Side-chain changes in an antibody against a DUF2267 domain-containing protein

The surface that this antibody covered on its target, a DUF2267 domain-containing protein, was mostly helical. It combined hydrophobic side chains with many acidic ones and ran on into a short loop bearing a histidine.

The target sequence was: MNTNTQTNKSEIRKNIIELFEIEKLPEEKREEAITRIGSIIFQSVLIKSLPALNEKDLAEYEKMMDDHVDADVLLDFLFEKIPNFLQIVAEESENFRKESAEVLEQTN

The starting antibody, a pair of variable domains, was: VH: EVQLVQSGAEVKKPGASVKVSCKASGYTLIFEVMHWVRQAPGQGLEWIGYIKVRTGKTTYARKFQGRVTMTADTSTSTVYMELSSLRSEDTAVYYCARGTWIGFFVFDYWGQGTLVTVSS VL: DVQVTQSPSSLSASVGDRVTITCRSSQSLQKSSGSNYLSWYLHKPGKAPQLLIYEASTRASGVPDRFSGSGSGTDFTLTISSLQPEDFATYYCQQYRSKPLTFGQGTKVEIK

Modelled complex:
Amino acid sequence: MNTNTQTNKSEIRKNIIELFEIEKLPEEKREEAITRIGSIIFQSVLIKSLPALNEKDLAEYEKMMDDHVDADVLLDFLFEKIPNFLQIVAEESENFRKESAEVLEQTN
Amino acid sequence: EVQLVQSGAEVKKPGASVKVSCKASGYTLIFEVMHWVRQAPGQGLEWIGYIKVRTGKTTYARKFQGRVTMTADTSTSTVYMELSSLRSEDTAVYYCARGTWIGFFVFDYWGQGTLVTVSS
Amino acid sequence: DVQVTQSPSSLSASVGDRVTITCRSSQSLQKSSGSNYLSWYLHKPGKAPQLLIYEASTRASGVPDRFSGSGSGTDFTLTISSLQPEDFATYYCQQYRSKPLTFGQGTKVEIK
């Protein structure tokens, strides 16, 4: 695991904490909330990111999924192959925040 | 909202074939995998195999090799499973199940199931 | 092929009880990364199975806190800390370390 990977993971985590106001939750619930929100965002990030990969990189993605590659390794791969990957993460994070707020308003 | 909707129940005679469909809605079916799992009456769950939707590549459990064919139609977001040379022990509820972004082999969404009855 | 075996085959419990179901694999489900490739599903008659736990201990989205998974290697446990009326179902463990994917025989949980 390279040093750039740890820095990028830290930035994504910080963005989730700030955007979803995680610090307002009881301390014992914070890690589960971060993990759950991160999982939802990562799914939509993958959907948006996969069309940007060329055929060689798509084949590598599929091999990594067959081999049970951890999400952290997939994250490294996407950071390496997609120049604007952090922007995609930021956009999908904001989209999920807006969607969650809209759903709450409609159900009230 | 992601949904997997399967075709209706089927009654078949031994030696026939059955083709079950699984239509995805709420997302674009391209980069995921679709698994098929069955449950015979009074039995547990049994994995049949999966298809990589983008390439059409399949992997089948050895028990079903030679009798099962899975195909995908991305234009309709539909996956098919065909099982041939049916026997009475193939009577089961057949489920499609999606492999997730967290792994091809963790099934976060399942179809409602299709009962296939094989009787003389 | 990797086989997974559940215990018990069935159990009866009251609302509020702590319930424990075990799953034993014929081979280690742990890869060199440390991850354990075991999931737990809940299945009610007439409904599709529902994912509860993956990677042995990670709760799936929307699954209540009362469900937890633990274990590594060959021995795994699903715990329901305080059984609720909606928890009566058959529970399956499933290994996904290697193909073919295999399920345990199931554990039927009945509410007294």
């Amino acid at each position: 695991m390279n040093t750039n990977t740890q820095t990028n993971k830290s930035e994504i985590r910080k963005n989730i904490i700030e955007l979803f106001e995680i610090e307002k939750l009881p301390e014992e619930k914070r890690e589960e909330a971060i993990t759950r929100i991160g999982s939802i965002i990562f799914q939509s990030v993958l959907i948006k990111s996969l069309p940007a990969l060329n055929e060689k990189d798509l084949a590598e993605y599929e091999k990594m999924m067959d081999d049970h590659v951890d999400a952290d390794v997939l994250l490294d791969f996407l950071f390496e192959k997609i120049p604007n990957f952090l922007q995609i993460v930021a956009e999908e994070s904001e989209n999920f925040r807006k969607e969650s707020a809209e759903v709450l308003e409609q159900t009230n | 909202e992601v949904q997997l909707v399967q075709s209706g129940a089927e009654v078949k005679k031994p030696g026939a074939s059955v083709k079950v469909s699984c239509k995805a809605s709420g997302y674009t079916l391209i980069f995921e995998v679709m698994h098929w799992v069955r449950q015979a009456p009074g039995q547990g769950l049994e994995w049949i195999g999966y298809i990589k939707v983008r390439t059409g590549k399949t992997t089948y459990a050895r028990k079903f090799q030679g009798r099962v064919t899975m195909t995908a139609d991305t234009s309709t977001s539909t996956v098919y499973m065909e099982l041939s040379s049916l026997r009475s022990e193939d009577t089961a509820v057949y489920y499609c199940a999606r492999g997730t972004w967290i792994g091809f082999f963790v099934f976060d969404y399942w179809g409602q199931g299709t009962l296939v009855t094989v009787s003389s | 092929d990797v086989q997974v075996t559940q215990s018990p085959s069935s159990l009866s419990a009251s609302v509020g009880d702590r319930v424990t179901i075990t799953c034993r694999s014929s081979q280690s489900l742990q890869k060199s990364s440390g991850s354990n490739y075991l999931s737990w599903y809940l299945h009610k008659p007439g409904k599709a199975p529902q994912l509860l736990i993956y990677e042995a201990s990670t709760r799936a989205s929307g699954v209540p806190d009362r469900f937890s998974g633990s274990g590594s290697g060959t021995d795994f446990t699903l715990t329901i800390s305080s059984l609720q009326p909606e928890d009566f179902a058959t529970y399956y463990c499933q290994q996904y370390r290697s193909k073919p994917l295999t399920f345990g025989q199931g554990t039927k949980v009945e509410i007294k």

Every structure and every effect on binding described here came from a computer prediction, and none was measured. Residues are numbered sequentially along each chain, without an antibody numbering scheme.

At the start, the heavy chain lay across the target from L50 to H68, while the light chain met the loop around target H68 and also reached target E32. Each mutant was made from the working design, meaning the best so far, and compared with it.

The first mutant combined heavy-chain T55→R with light-chain Y96→H. The threonine had only grazed target E62, whereas the tyrosine had rested against target H68 and hydrogen-bonded to it through its own backbone. Predicted binding was weaker, and the starting design was retained. The mutant could not be placed reliably on the target, so neither mutation could be singled out.

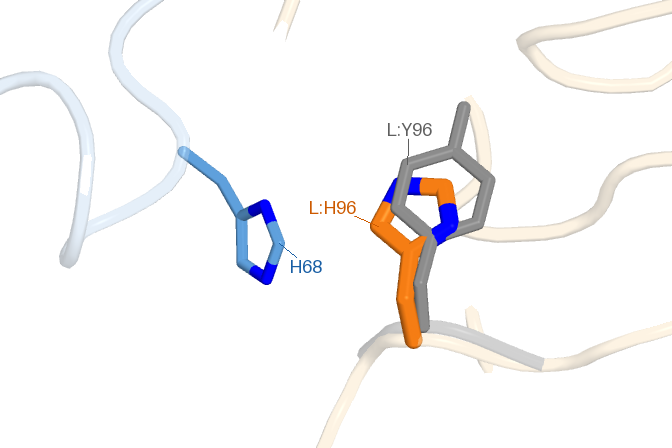
Light-chain Y96→H is laid onto the earlier design's pose beside target H68, with the old side chain gray, the new one orange and the target blue. Throughout, dashed lines are the polar contacts of just the one model drawn; only those that persist from model to model count as bonds in the text.

Heavy-chain W101→F changed a tryptophan in CDR-H3 that had made only glancing contact with target L46 and M65. Predicted affinity increased, and this mutant became the working design. The phenylalanine settled against target Q43, L46 and I47, suggesting that the smaller ring fitted this largely hydrophobic stretch of helix more closely.

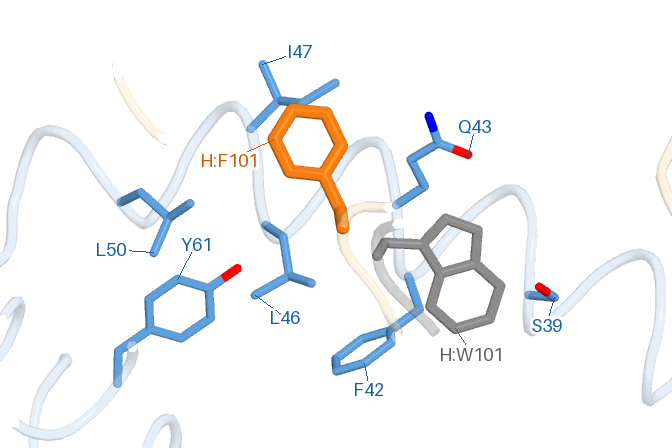
Heavy-chain W101→F is shown among target residues including Q43, L46, I47 and Y61.

Next came heavy-chain R54→Y, in CDR-H2. The arginine had formed salt bridges with target E55 and E62 while lying along L58. The modelled interaction got much weaker, and the arginine stayed. No dependable pose emerged, but a rigid, neutral ring was probably a poor substitute for a long, positive side chain between glutamates.

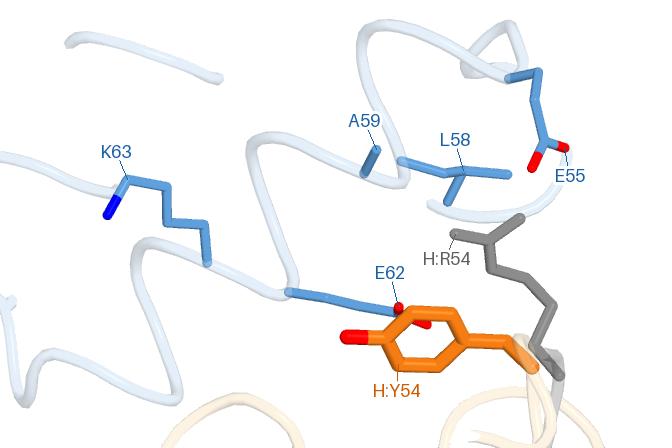
Heavy-chain R54→Y is overlaid on the earlier design's pose near target E55, L58 and E62.

Heavy-chain T55→Y was paired with light-chain R59→E. The threonine had brushed target E62, and the arginine had made a salt bridge with target E32, close to the like charge of target R36. This mutant was far inferior by the score and was set aside. Its placement was uncertain. An acid facing target E32 may have been repelled, or the tyrosine may have crowded its neighbours.

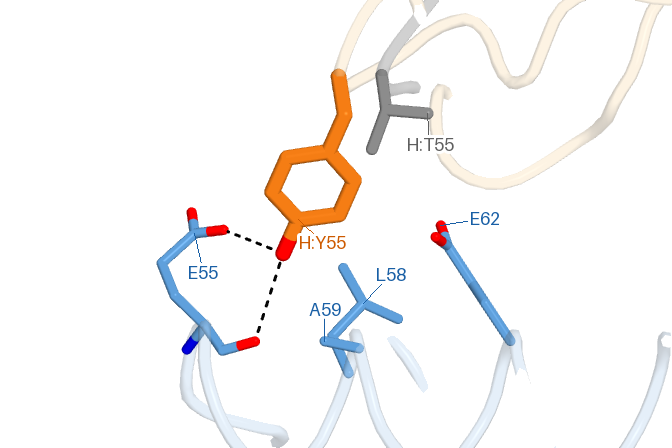
Heavy-chain T55→Y appears with target E55, L58, A59 and E62.

Heavy-chain K52→Y replaced a CDR-H2 lysine that had formed a salt bridge with target D66. Predicted affinity decreased, so the lysine was kept. The tyrosine did lie against target E62 and D66, and it hydrogen-bonded to D66. On so acidic a patch, these neutral contacts apparently did not make up for the missing charge.

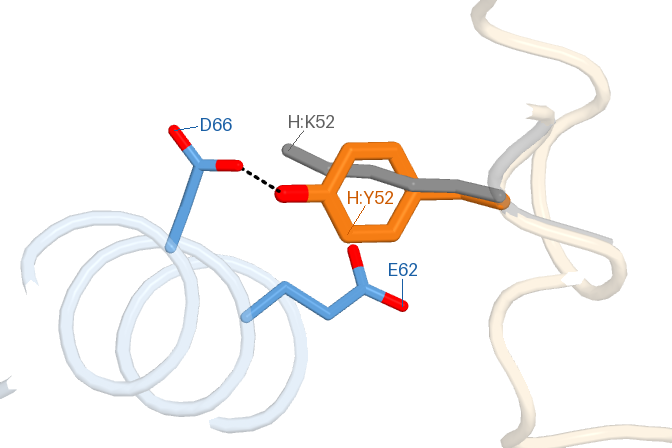
Heavy-chain K52→Y is drawn beside target E62 and D66.

Another mutant joined heavy-chain F105→T to light-chain R59→E. The phenylalanine, in CDR-H3, had covered target D66 and H68, and the arginine had paired with target E32. Predicted binding was much weaker, and neither mutation went forward. The threonine reached only H68, the glutamate found no lasting partner, and light-chain Y96 lost its backbone hydrogen bond to H68. Reduced packing and the reversed charge could each have contributed.

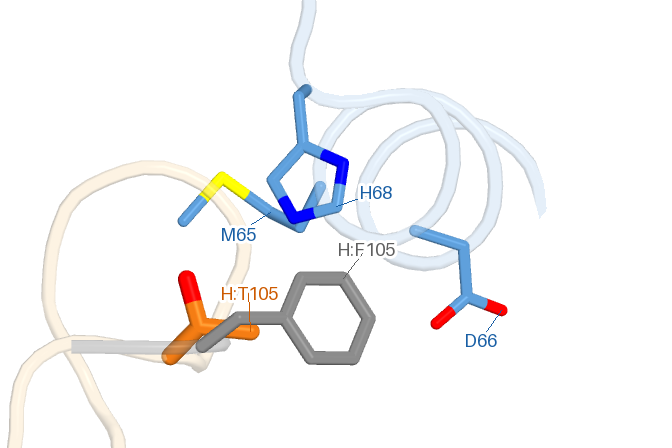
Heavy-chain F105→T is seen with target M65, D66 and H68.

Heavy-chain F104→V shortened a CDR-H3 side chain that had spanned target E62, M65 and D66. The mutation was expected to reduce affinity sharply, and the working design stood. There was no trustworthy pose to inspect, although a small, branched valine would plausibly cover much less of the helix than the ring had.

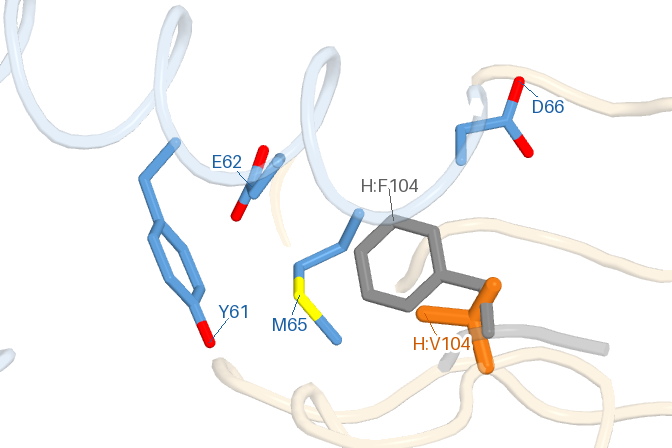
Heavy-chain F104→V is shown against target Y61, E62, M65 and D66.

In the same loop, heavy-chain I102→Y replaced an isoleucine that had scarcely met target S39 and M65. Predicted affinity was essentially unchanged, and the mutation was not adopted. The tyrosine leaned on target Q43 and hydrogen-bonded to it. Polar groups must shed water to pair up, which may explain why the added contact brought no clear gain.

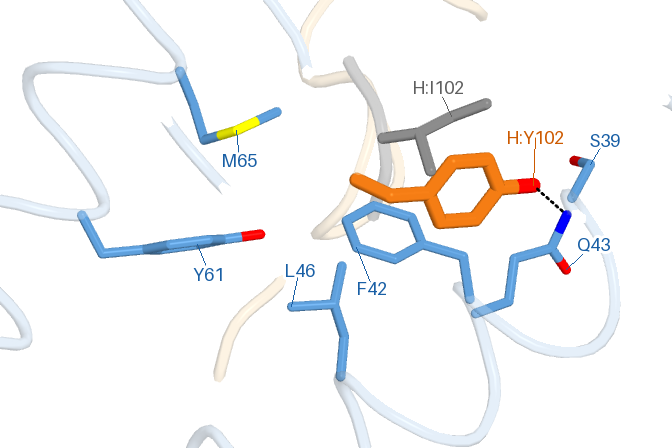
Heavy-chain I102→Y appears among target residues including S39, Q43 and M65.

Light-chain Y37→L altered CDR-L1, where the tyrosine had pressed against target H68 and hydrogen-bonded to its backbone. The modelled interaction got stronger, and the leucine joined heavy-chain F101 in the working design. It preserved the packing against H68 but gave up the hydrogen bond. The contacts alone did not explain the gain; perhaps a smaller side chain accommodated the target loop more easily.

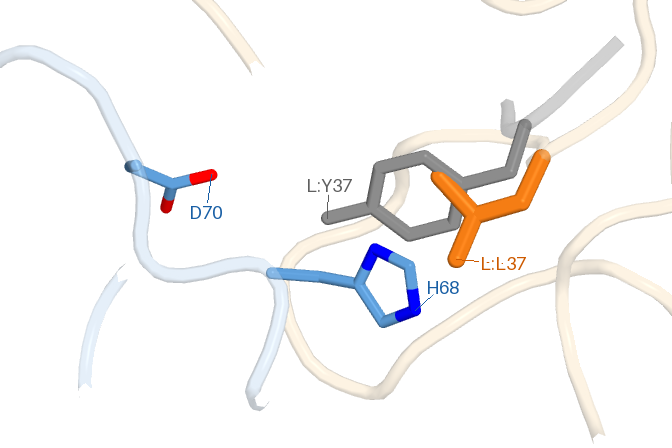
Light-chain Y37→L is drawn next to target H68 and D70.

Heavy-chain F31→N and R54→K were then made together. The phenylalanine, in CDR-H1, had sat on target L50, P51 and L58, and the arginine had bridged target E55 and E62 while touching L58. The pair was inferior by the score and was dropped. The asparagine retained only L50, and the lysine only L58. Heavy-chain K52 and T55 gained contacts nearby, but heavy-chain F104 lost target D66 and light-chain R59 lost its salt bridge. Either the shrunken hydrophobic contact or the missing charge pairs could have been responsible.

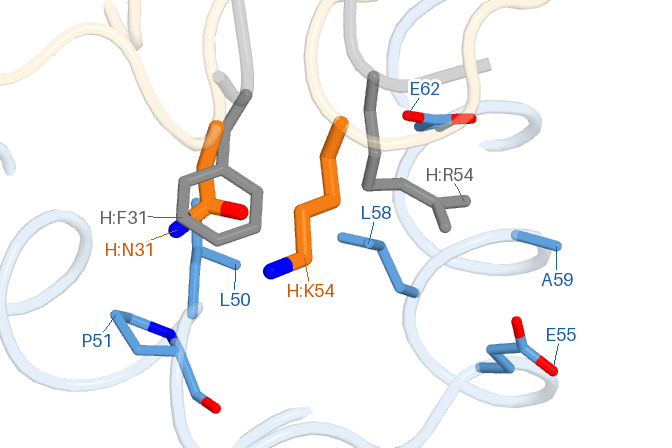
Heavy-chain F31→N and R54→K are shown with target residues including L50, P51, E55, L58 and E62.

Heavy-chain I30→Y changed a CDR-H1 residue that had no consistent contact with the target. Predicted binding stayed about the same, so the isoleucine remained. The tyrosine just skimmed target E55, and heavy-chain F101 picked up contact with target F42, apparently too little to matter.

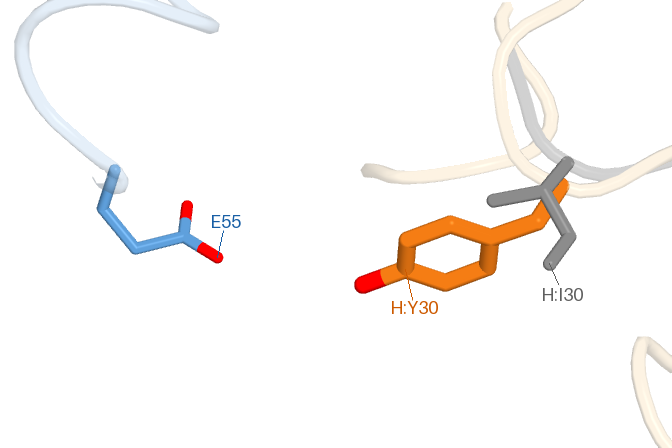
Heavy-chain I30→Y is seen near target E55.

Heavy-chain F104→V was also tried alongside light-chain R97→S. The phenylalanine had lain over target E62, M65 and D66, while the arginine, in CDR-L3, had hardly reached target H68. Predicted affinity decreased steeply, and both mutations were discarded. The valine held only M65, the serine remained marginal at H68, and heavy-chain Y50 lost its hydrogen bond to D66. Since the valine alone had already been very costly in the predictions, losing the ring was the likely main cause.

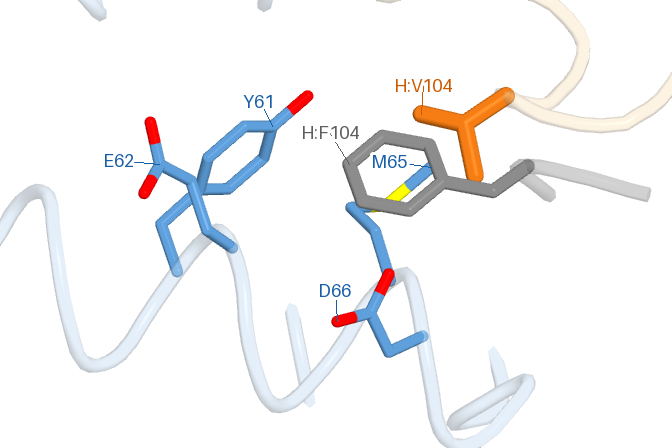
Heavy-chain F104→V is pictured with target Y61, E62, M65 and D66.

Heavy-chain L29→F enlarged a CDR-H1 residue with no stable partner on the target. The modelled interaction was about as strong as before, and the leucine was kept. The phenylalanine found no partner either, as might be expected of a position outside the interface.

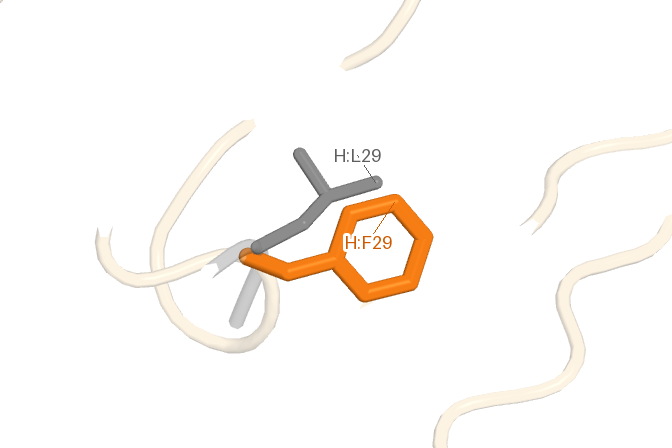
Heavy-chain L29→F is shown with no target residue close enough to draw.

Heavy-chain I30→Y was then combined with heavy-chain E32→S. Neither original CDR-H1 residue had engaged the target steadily. This mutant was superior by the score and became the working design. The tyrosine again grazed target E55, and the serine made no persistent contact. Elsewhere, heavy-chain F101 gained packing against target L46 and a backbone hydrogen bond to target Y61, while heavy-chain F104 traded target D66 for Y61. Because I30→Y alone had made little difference, the serine probably mattered, by itself or with the tyrosine. Removing a negative charge near an acidic surface may have let CDR-H3 sit more snugly.

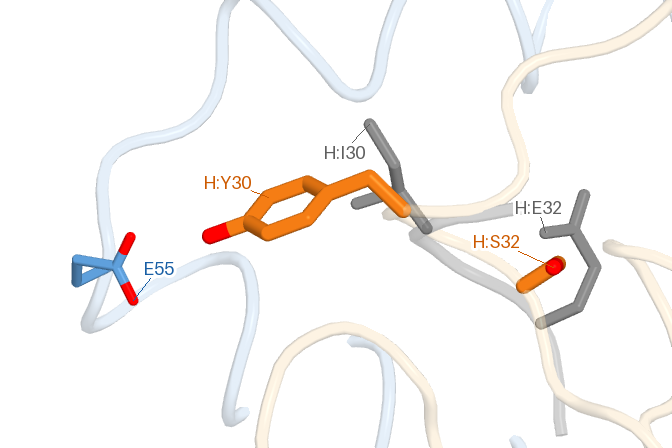
Heavy-chain I30→Y and E32→S appear with target E55.

Light-chain R59→H replaced the CDR-L2 arginine that had paired with target E32 while lying near target R36. Predicted affinity hardly moved, and the arginine was retained. The histidine hydrogen-bonded to E32 and rested against R36. Those contacts, with less repulsion from R36, may have offset the lost salt bridge.

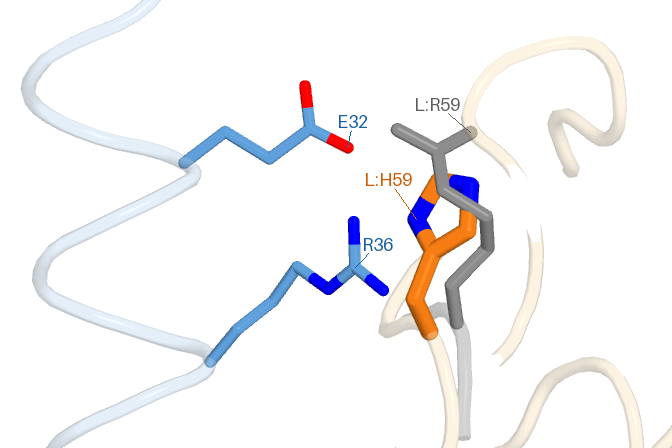
Light-chain R59→H is drawn with target E32 and R36.

The best design overall carried heavy-chain I30→Y, E32→S and W101→F together with light-chain Y37→L. Its predicted binding was much stronger than that of the start, and its interface was modelled with confidence.

Its sequence was: VH: EVQLVQSGAEVKKPGASVKVSCKASGYTLYFSVMHWVRQAPGQGLEWIGYIKVRTGKTTYARKFQGRVTMTADTSTSTVYMELSSLRSEDTAVYYCARGTFIGFFVFDYWGQGTLVTVSS VL: DVQVTQSPSSLSASVGDRVTITCRSSQSLQKSSGSNLLSWYLHKPGKAPQLLIYEASTRASGVPDRFSGSGSGTDFTLTISSLQPEDFATYYCQQYRSKPLTFGQGTKVEIK

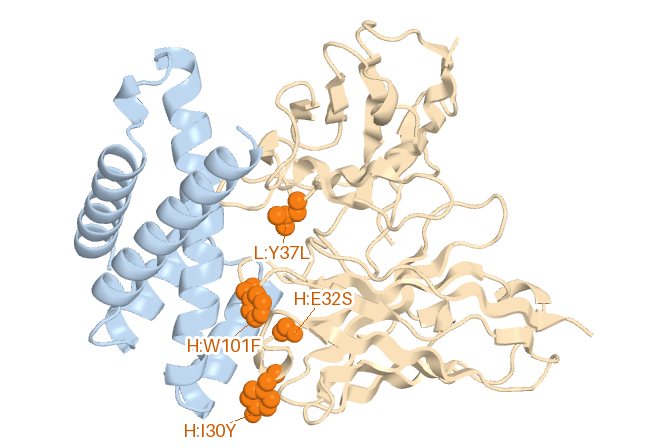
The whole final complex is shown with the target pale blue, the antibody pale orange and the side chains that differ from the start as orange spheres.

Taken together, the predictions favored well-fitted aromatic rings on the target's helices: heavy-chain F101 against target L46, I47 and L50, and heavy-chain F104 against target Y61, E62 and M65. Heavy-chain F31 and F105 also seemed worth keeping, though each was changed only alongside another residue. The target's acidic patch called for positive partners, with heavy-chain R54 between E55 and E62 and heavy-chain K52 at D66, supported by a hydrogen bond from heavy-chain Y50. Beside target H68, leucine was preferred to tyrosine at light-chain 37, and opposite target E32, either arginine or histidine served at light-chain 59.

The predictions argued against tryptophan at heavy-chain 101, valine at heavy-chain 104 and tyrosine in place of heavy-chain K52 or R54. Less certainly, since the evidence came from paired mutations, they also disfavored glutamate at heavy-chain 32 and light-chain 59. On this surface they favored close packing and complementary charge over simply adding hydrogen bonds.